# A minibinder on a DUF7352 domain-containing protein

The target, a DUF7352 domain-containing protein from Deinococcus, presents a surface of strands and loops that mixes hydrophobic side chains, charges and exposed backbone. An 85-residue helical minibinder covers it. All structures and binding changes here are computed, not measured.

Target: MTRDIIFKYPLQHGPDGTVLTLPHGAQPVHAGLQRTGPQLWIRHVDSRQGPTDVRTFRIVATGEVFPVDAGHIATYFSGDLVWHVIELTRPKAPARPSSGWLS

Starting binder: SKKMSKKERKLLKRFVKRIKKIMKKYGYEFKPYKGDKSLAALIKGLKGNGKLVAIVIIGYAIQLVSDDPEARKELNELKEELEAA

Predicted complex (target, then binder):
């Protein structure tokens, strides 16, 4: 019987964000700060088999600029601090980046 | 936990000094190491990564001035410089 599960995934501050390989269709549902740092709770299938996507999440502060094509995932509070988790649009690794350069 | 390297400590000190200068220019009192328990907890979790500590501190500064377009702009420009450092 296929079932869903919610796991938490640690997030890192910084411009490169946090890169996760997640089951296809994974749904972030909450973000928050715990003693071990910022976390993102994600609902996905309870299986390590099947298709996956590479997804990139970045933490930004209120008033911080970020790419216009990024999606908003969650906003969380830590005392008076307000943080936003956004999802960056990243191209997949180039399949043949060098094929066009020599011609 | 891992101790911050001399290079990372110098980078952190340089950027915090620049953030404080901008905050003072626009009339904001800024004490990133004192008084805010949420910020202190975040910094502790970065395990001595000076660049990431500076990124968190500038994010805190930006949200303090988010209603001030000129201060927000200067801090965002400084953040871009920090991220490239």
């Amino acid at each position: 019987m296929t079932r869903d599960i919610i796991f938490k995934y640690p997030l890192q501050h910084g411009p490169d964000g946090t890169v996760l390989t997640l089951p296809h269709g994974a749904q972030p549902v909450h973000a928050g700060l715990q003693r071990t740092g910022p976390q993102l709770w994600i609902r996905h299938v309870d299986s390590r088999q099947g298709p996956t996507d590479v997804r990139t999440f970045r933490i930004v502060a209120t008033g911080e600029v970020f790419p216009v094509d990024a999606g908003h995932i969650a906003t969380y509070f830590s005392g008076d601090l307000v943080w936003h988790v956004i999802e960056l649009t990243r191209p997949k690794a180039p399949a043949r980046p060098s094929s066009g350069w020599l011609s | 936990s891992k101790k911050m390297s001399k290079k990372e400590r110098k980078l952190l000190k340089r950027f915090v000094k620049r953030i404080k200068k901008i905050m003072k220019k626009y009339g904001y009192e800024f004490k990133p190491y004192k008084g805010d328990k949420s910020l202190a907890a975040l910094i502790k979790g970065l395990k001595g990564n000076g660049k990431l500590v500076a990124i968190v501190i500038i994010g805190y500064a930006i949200q303090l001035v988010s209603d001030d377009p000129e201060a927000r702009k200067e801090l965002n420009e400084l953040k871009e410089e920090l991220e490239a450092a």

Each binder mutant is built from and compared with the template, the best design so far.

## Along the target's strands

Problem: Binder S38 touches target S78 and L81, hydrogen-bonding to the former's backbone. What is the expected effect of S to E at position 38?

Solution: Essentially none is predicted, so the template stays. Glutamate still hydrogen-bonds to target S78, perhaps enough to offset leaving L81.

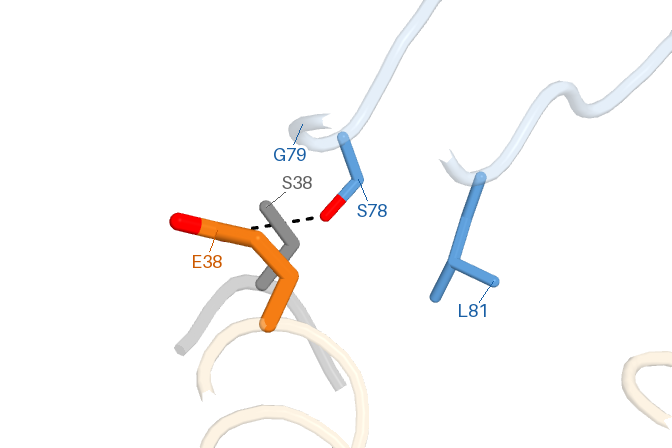
S to E at position 38 beside target S78, G79 and L81, with the old side chain gray, the new orange and the target blue. In every panel, a dashed line is a polar contact in that particular model; the description keeps to bonds found in a majority of the models.

Problem: Binder Y60 rests against target L81. Would you expect Y to R at position 60 to loosen the hold?

Solution: No, the modelled hold is about the same, and the template stays. Arginine also reaches target L81, its long stem probably substituting for the ring.

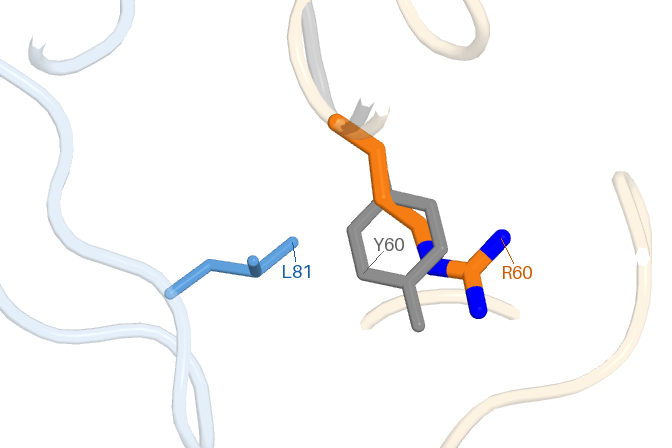
Y to R at position 60 beside target L81.

Problem: Binder G59, in helix 3, grazes target A61 and W83. Is binding preserved with G to A at position 59?

Solution: Preserved and improved, by prediction; this becomes the template. The added methyl meets target W83, plausibly filling a gap while steadying the helix.

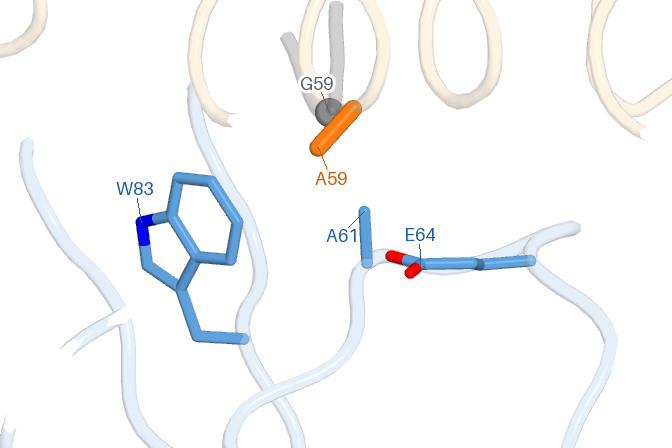
G to A at position 59 beside target A61, E64 and W83.

Problem: Binder A59 touches target W83, I62 meets target G63 and E64, and E83 salt-bridges target R58. Are A to G at position 59, I to H at 62 and E to D at 83 together an improvement?

Solution: No, a predicted regression, so we discard them. Histidine keeps isoleucine's neighbours, but the methyl contact and salt bridge vanish; either loss could contribute.

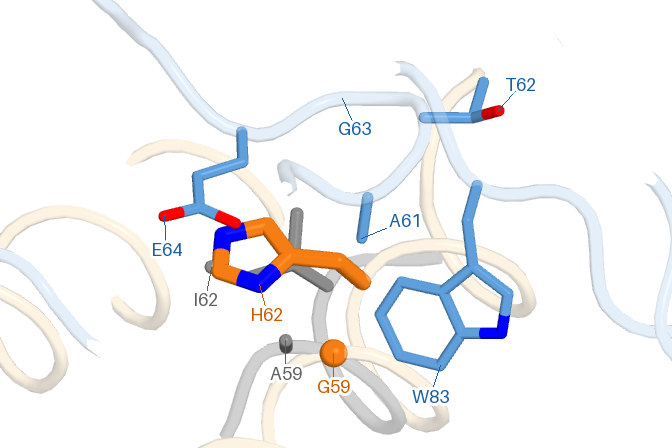
I to H at position 62 and A to G at 59 beside target G63, E64 and W83.

Problem: Binder L42 touches target H13, while A59 and E83 engage target W83 and R58. What should we expect from L to M at position 42, A to V at 59 and E to K at 83?

Solution: Greatly diminished predicted binding; the template stays. Methionine adds target W83, valine reaches target E64, and lysine faces the positive target R58. Crowding and repulsion may combine.

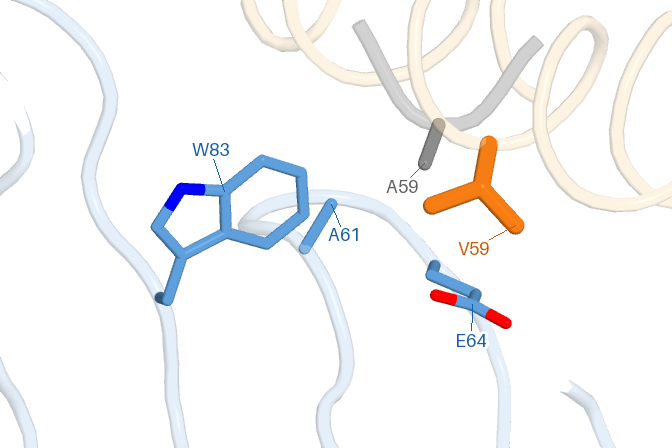
A to V at position 59 beside target A61, E64 and W83.

## The binder's loops and adjoining helices

Problem: Binder D36 lies near target D80, Y60 against target L81, and S66 against target T62. Would D to E at position 36, Y to F at 60 and S to R at 66 loosen the hold?

Solution: Yes, the computed hold loosens greatly, and none is kept. Those neighbours remain and glutamate adds target L81, but binder S38 loses a hydrogen bond to target G79. These contacts hardly explain so large a drop.

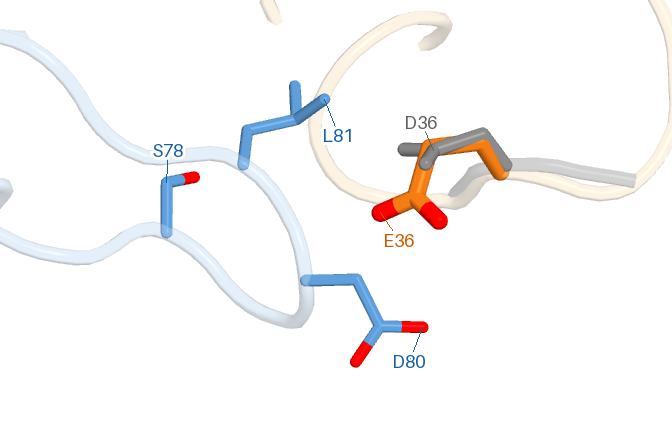
D to E at position 36 beside target S78, D80 and L81.

Problem: Binder loop residue S66 touches target T62. Does binding survive S to L at position 66 intact?

Solution: No, predicted binding is reduced, so serine stays. Leucine still meets target T62, but binder Q63 and R72 lose packing against target V82 and G63, suggesting that bulk displaces neighbours.

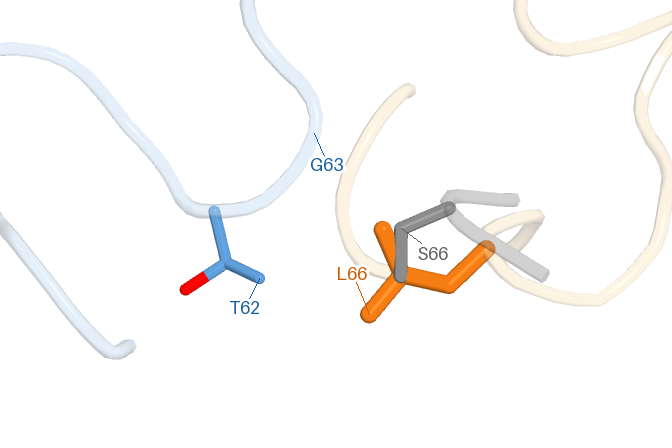
S to L at position 66 beside target T62 and G63.

Problem: Binder L39 skims target L81, L52 skims target H13 and G14, and I62 covers target G63 and E64. Do L to V at position 39, L to I at 52 and I to M at 62 improve binding?

Solution: No, the prediction worsens and the template stands. Isoleucine now packs against target H13, while the other two keep their neighbours. Contacts shift elsewhere, including at target S78, leaving no clear cause.

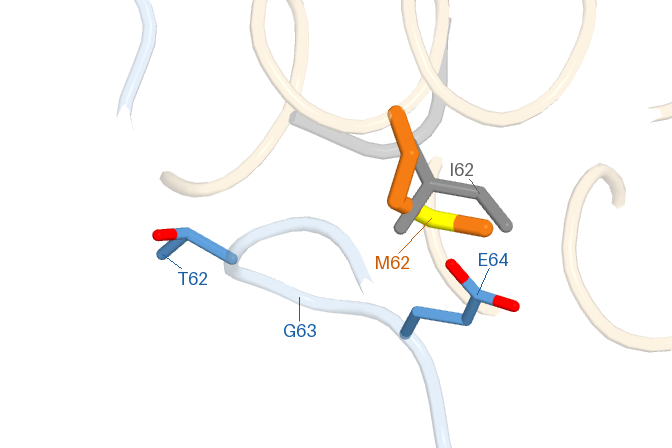
I to M at position 62 beside target T62, G63 and E64.

Problem: Binder D36 sits in a loop near target D80. What is the expected effect of D to N at position 36?

Solution: It is expected to enhance binding, and the mutant becomes the template. Asparagine settles against target L81 and, being neutral, probably relieves repulsion from D80.

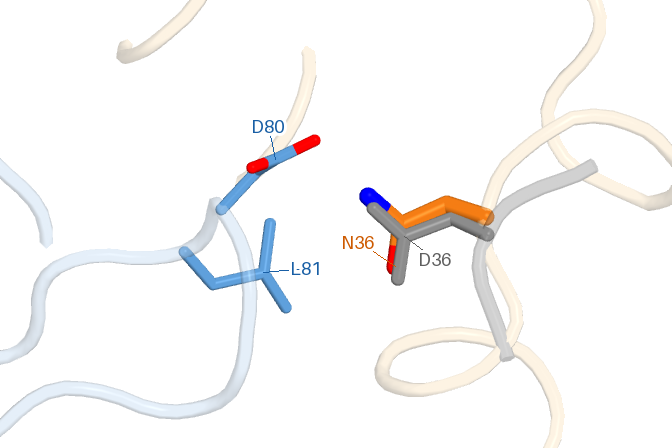
D to N at position 36 beside target D80 and L81.

Problem: Binder L42 touches target H13 and W83, L52 grazes target H13 and G14, and I55 meets target P15. Would L to I at position 42, L to S at 52 and I to H at 55 loosen the hold?

Solution: No, the modelled hold tightens, and all three enter the template. Isoleucine keeps both partners, serine makes little contact, and histidine lies against target G14 and P15 while hydrogen-bonding to R58. That bond may help, though no mutation is tested alone.

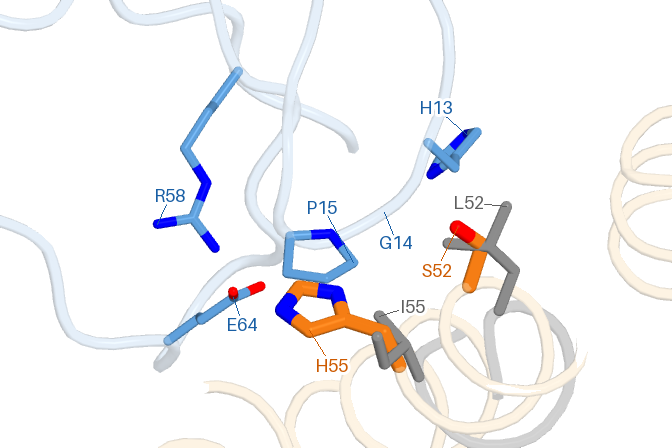
I to H at position 55 and L to S at 52 beside target H13, G14, P15 and R58.

## Around the target's exposed backbone

Problem: Binder V56 touches target H13, A59 touches target W83, and Q63 hydrogen-bonds to target V82's backbone. Is binding preserved with V to S at position 56, A to I at 59 and Q to W at 63?

Solution: No, predicted binding falls sharply; the template stays. No reliable bound arrangement emerges, so crowding by the larger side chains is only a guess.

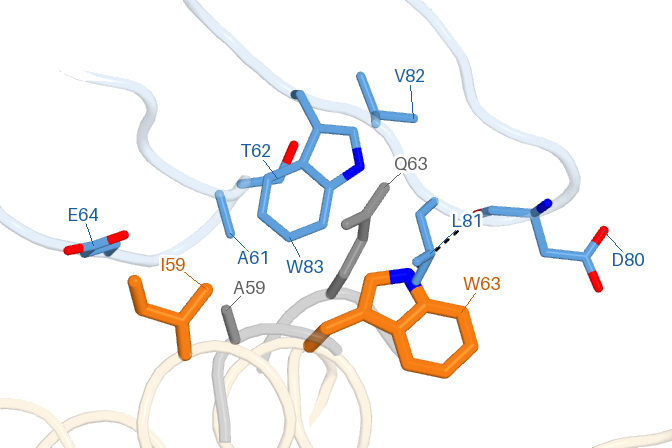
Q to W at position 63 and A to I at 59 beside target A61, V82 and W83.

Problem: Besides making that hydrogen bond, binder Q63 nestles against target A61, L81 and V82. Is Q to V at position 63 an improvement?

Solution: No, a computed regression, so glutamine stays. Valine only brushes target A61 and T62; its shorter reach and missing hydrogen bond are the likely costs.

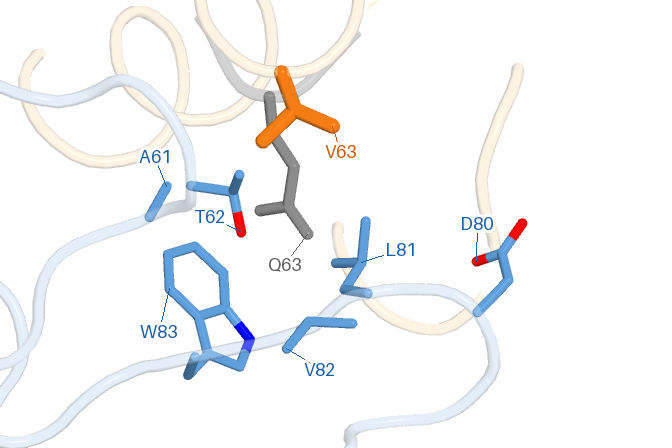
Q to V at position 63 beside target A61, T62, L81 and V82.

Problem: Binder N76, in helix 4, hydrogen-bonds to the backbone of target G63 and V65. What should N to F at position 76 do?

Solution: It is expected to diminish binding greatly and is dropped. Phenylalanine touches target V65 but cannot make those bonds, probably leaving backbone groups unsatisfied.

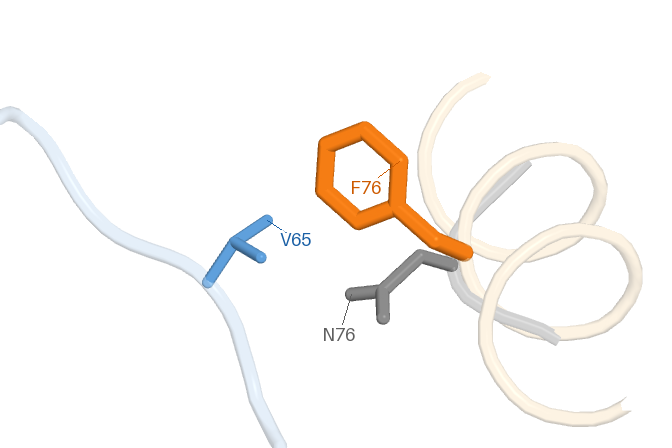
N to F at position 76 beside target V65, with the old binder overlaid on the new pose.

## The flanks of the interface

Problem: Binder H55 touches target G14 and P15 and hydrogen-bonds to target R58. Would H to D at position 55 loosen the hold?

Solution: No, the predicted hold is about unchanged, and the template stays. Aspartate keeps the packing, salt-bridges target R58 and bonds to G14's backbone, gains perhaps offset by repulsion from target E64.

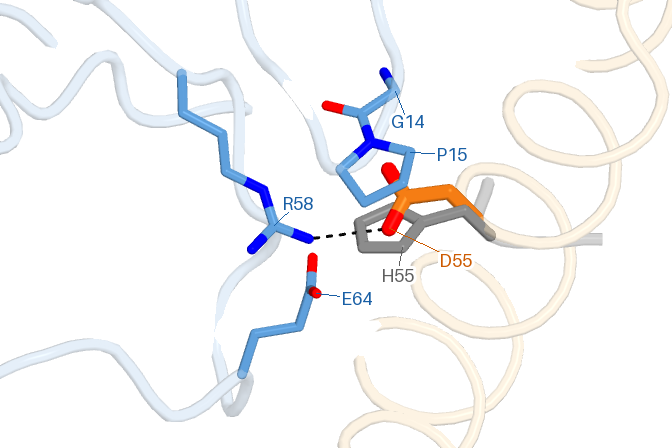
H to D at position 55 beside target G14, P15, R58 and E64, with the old binder overlaid on the new pose.

Problem: Binder N36 leans on target L81. Is binding preserved with N to M at position 36?

Solution: No, computed binding is reduced, so asparagine stays. Methionine also touches target L81, and the contacts do not explain the difference.

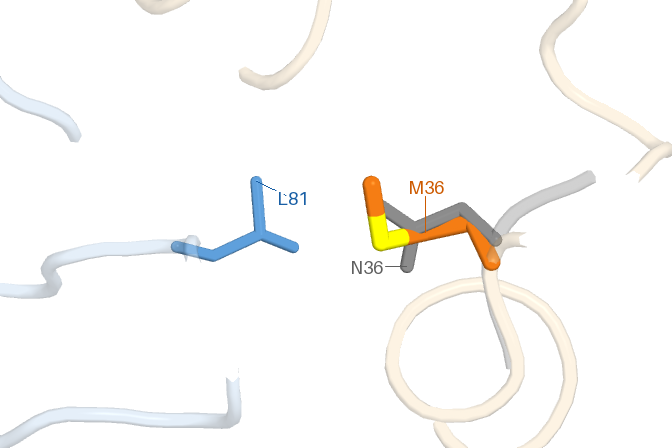
N to M at position 36 beside target L81.

Problem: Binder E83 salt-bridges target R58 but lies near target E64. Does E to K at position 83, alone, improve binding?

Solution: No, it is a predicted regression and is not kept. Lysine puts a positive charge beside target R58, probably exchanging attraction for repulsion.

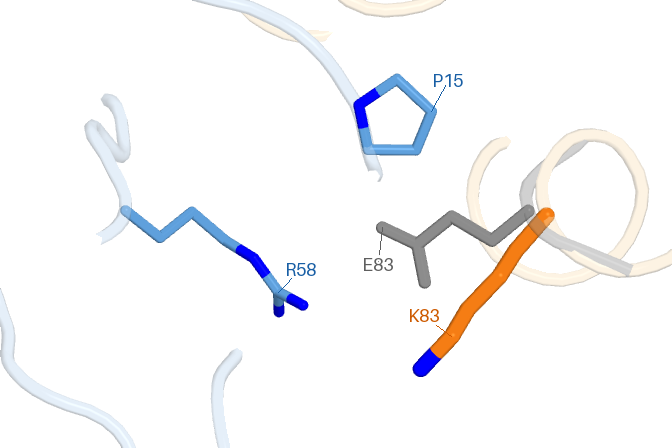
E to K at position 83 beside target P15 and R58.

## The whole interface

The best design carries N36, I42, S52, H55 and A59, and is predicted to bind far better than the start.

Final binder: SKKMSKKERKLLKRFVKRIKKIMKKYGYEFKPYKGNKSLAAIIKGLKGNGKSVAHVIIAYAIQLVSDDPEARKELNELKEELEAA

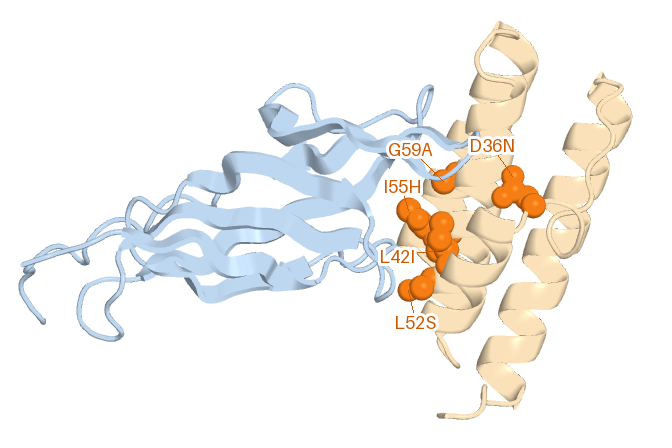
The final complex, with the target pale blue, the binder pale orange and side chains that differ from the start as orange spheres.

What does this target want? The predictions favor binder amides Q63 and N76 bonding to its backbone, with alanine at 59 against target W83. Glycine there does less well, and larger residues appear only in combinations that fare poorly. Binder I42, V56, Y60 and I62 supply the surrounding packing.

On the flanks, the predictions favor asparagine at 36 near target D80, and partners for target R58: glutamate at 83 and histidine or aspartate at 55. They tolerate glutamate at 38 and arginine at 60. They argue against aspartate or methionine at 36, bulk at 66, positive charge at 83, and hydrophobic replacements at 63 or 76.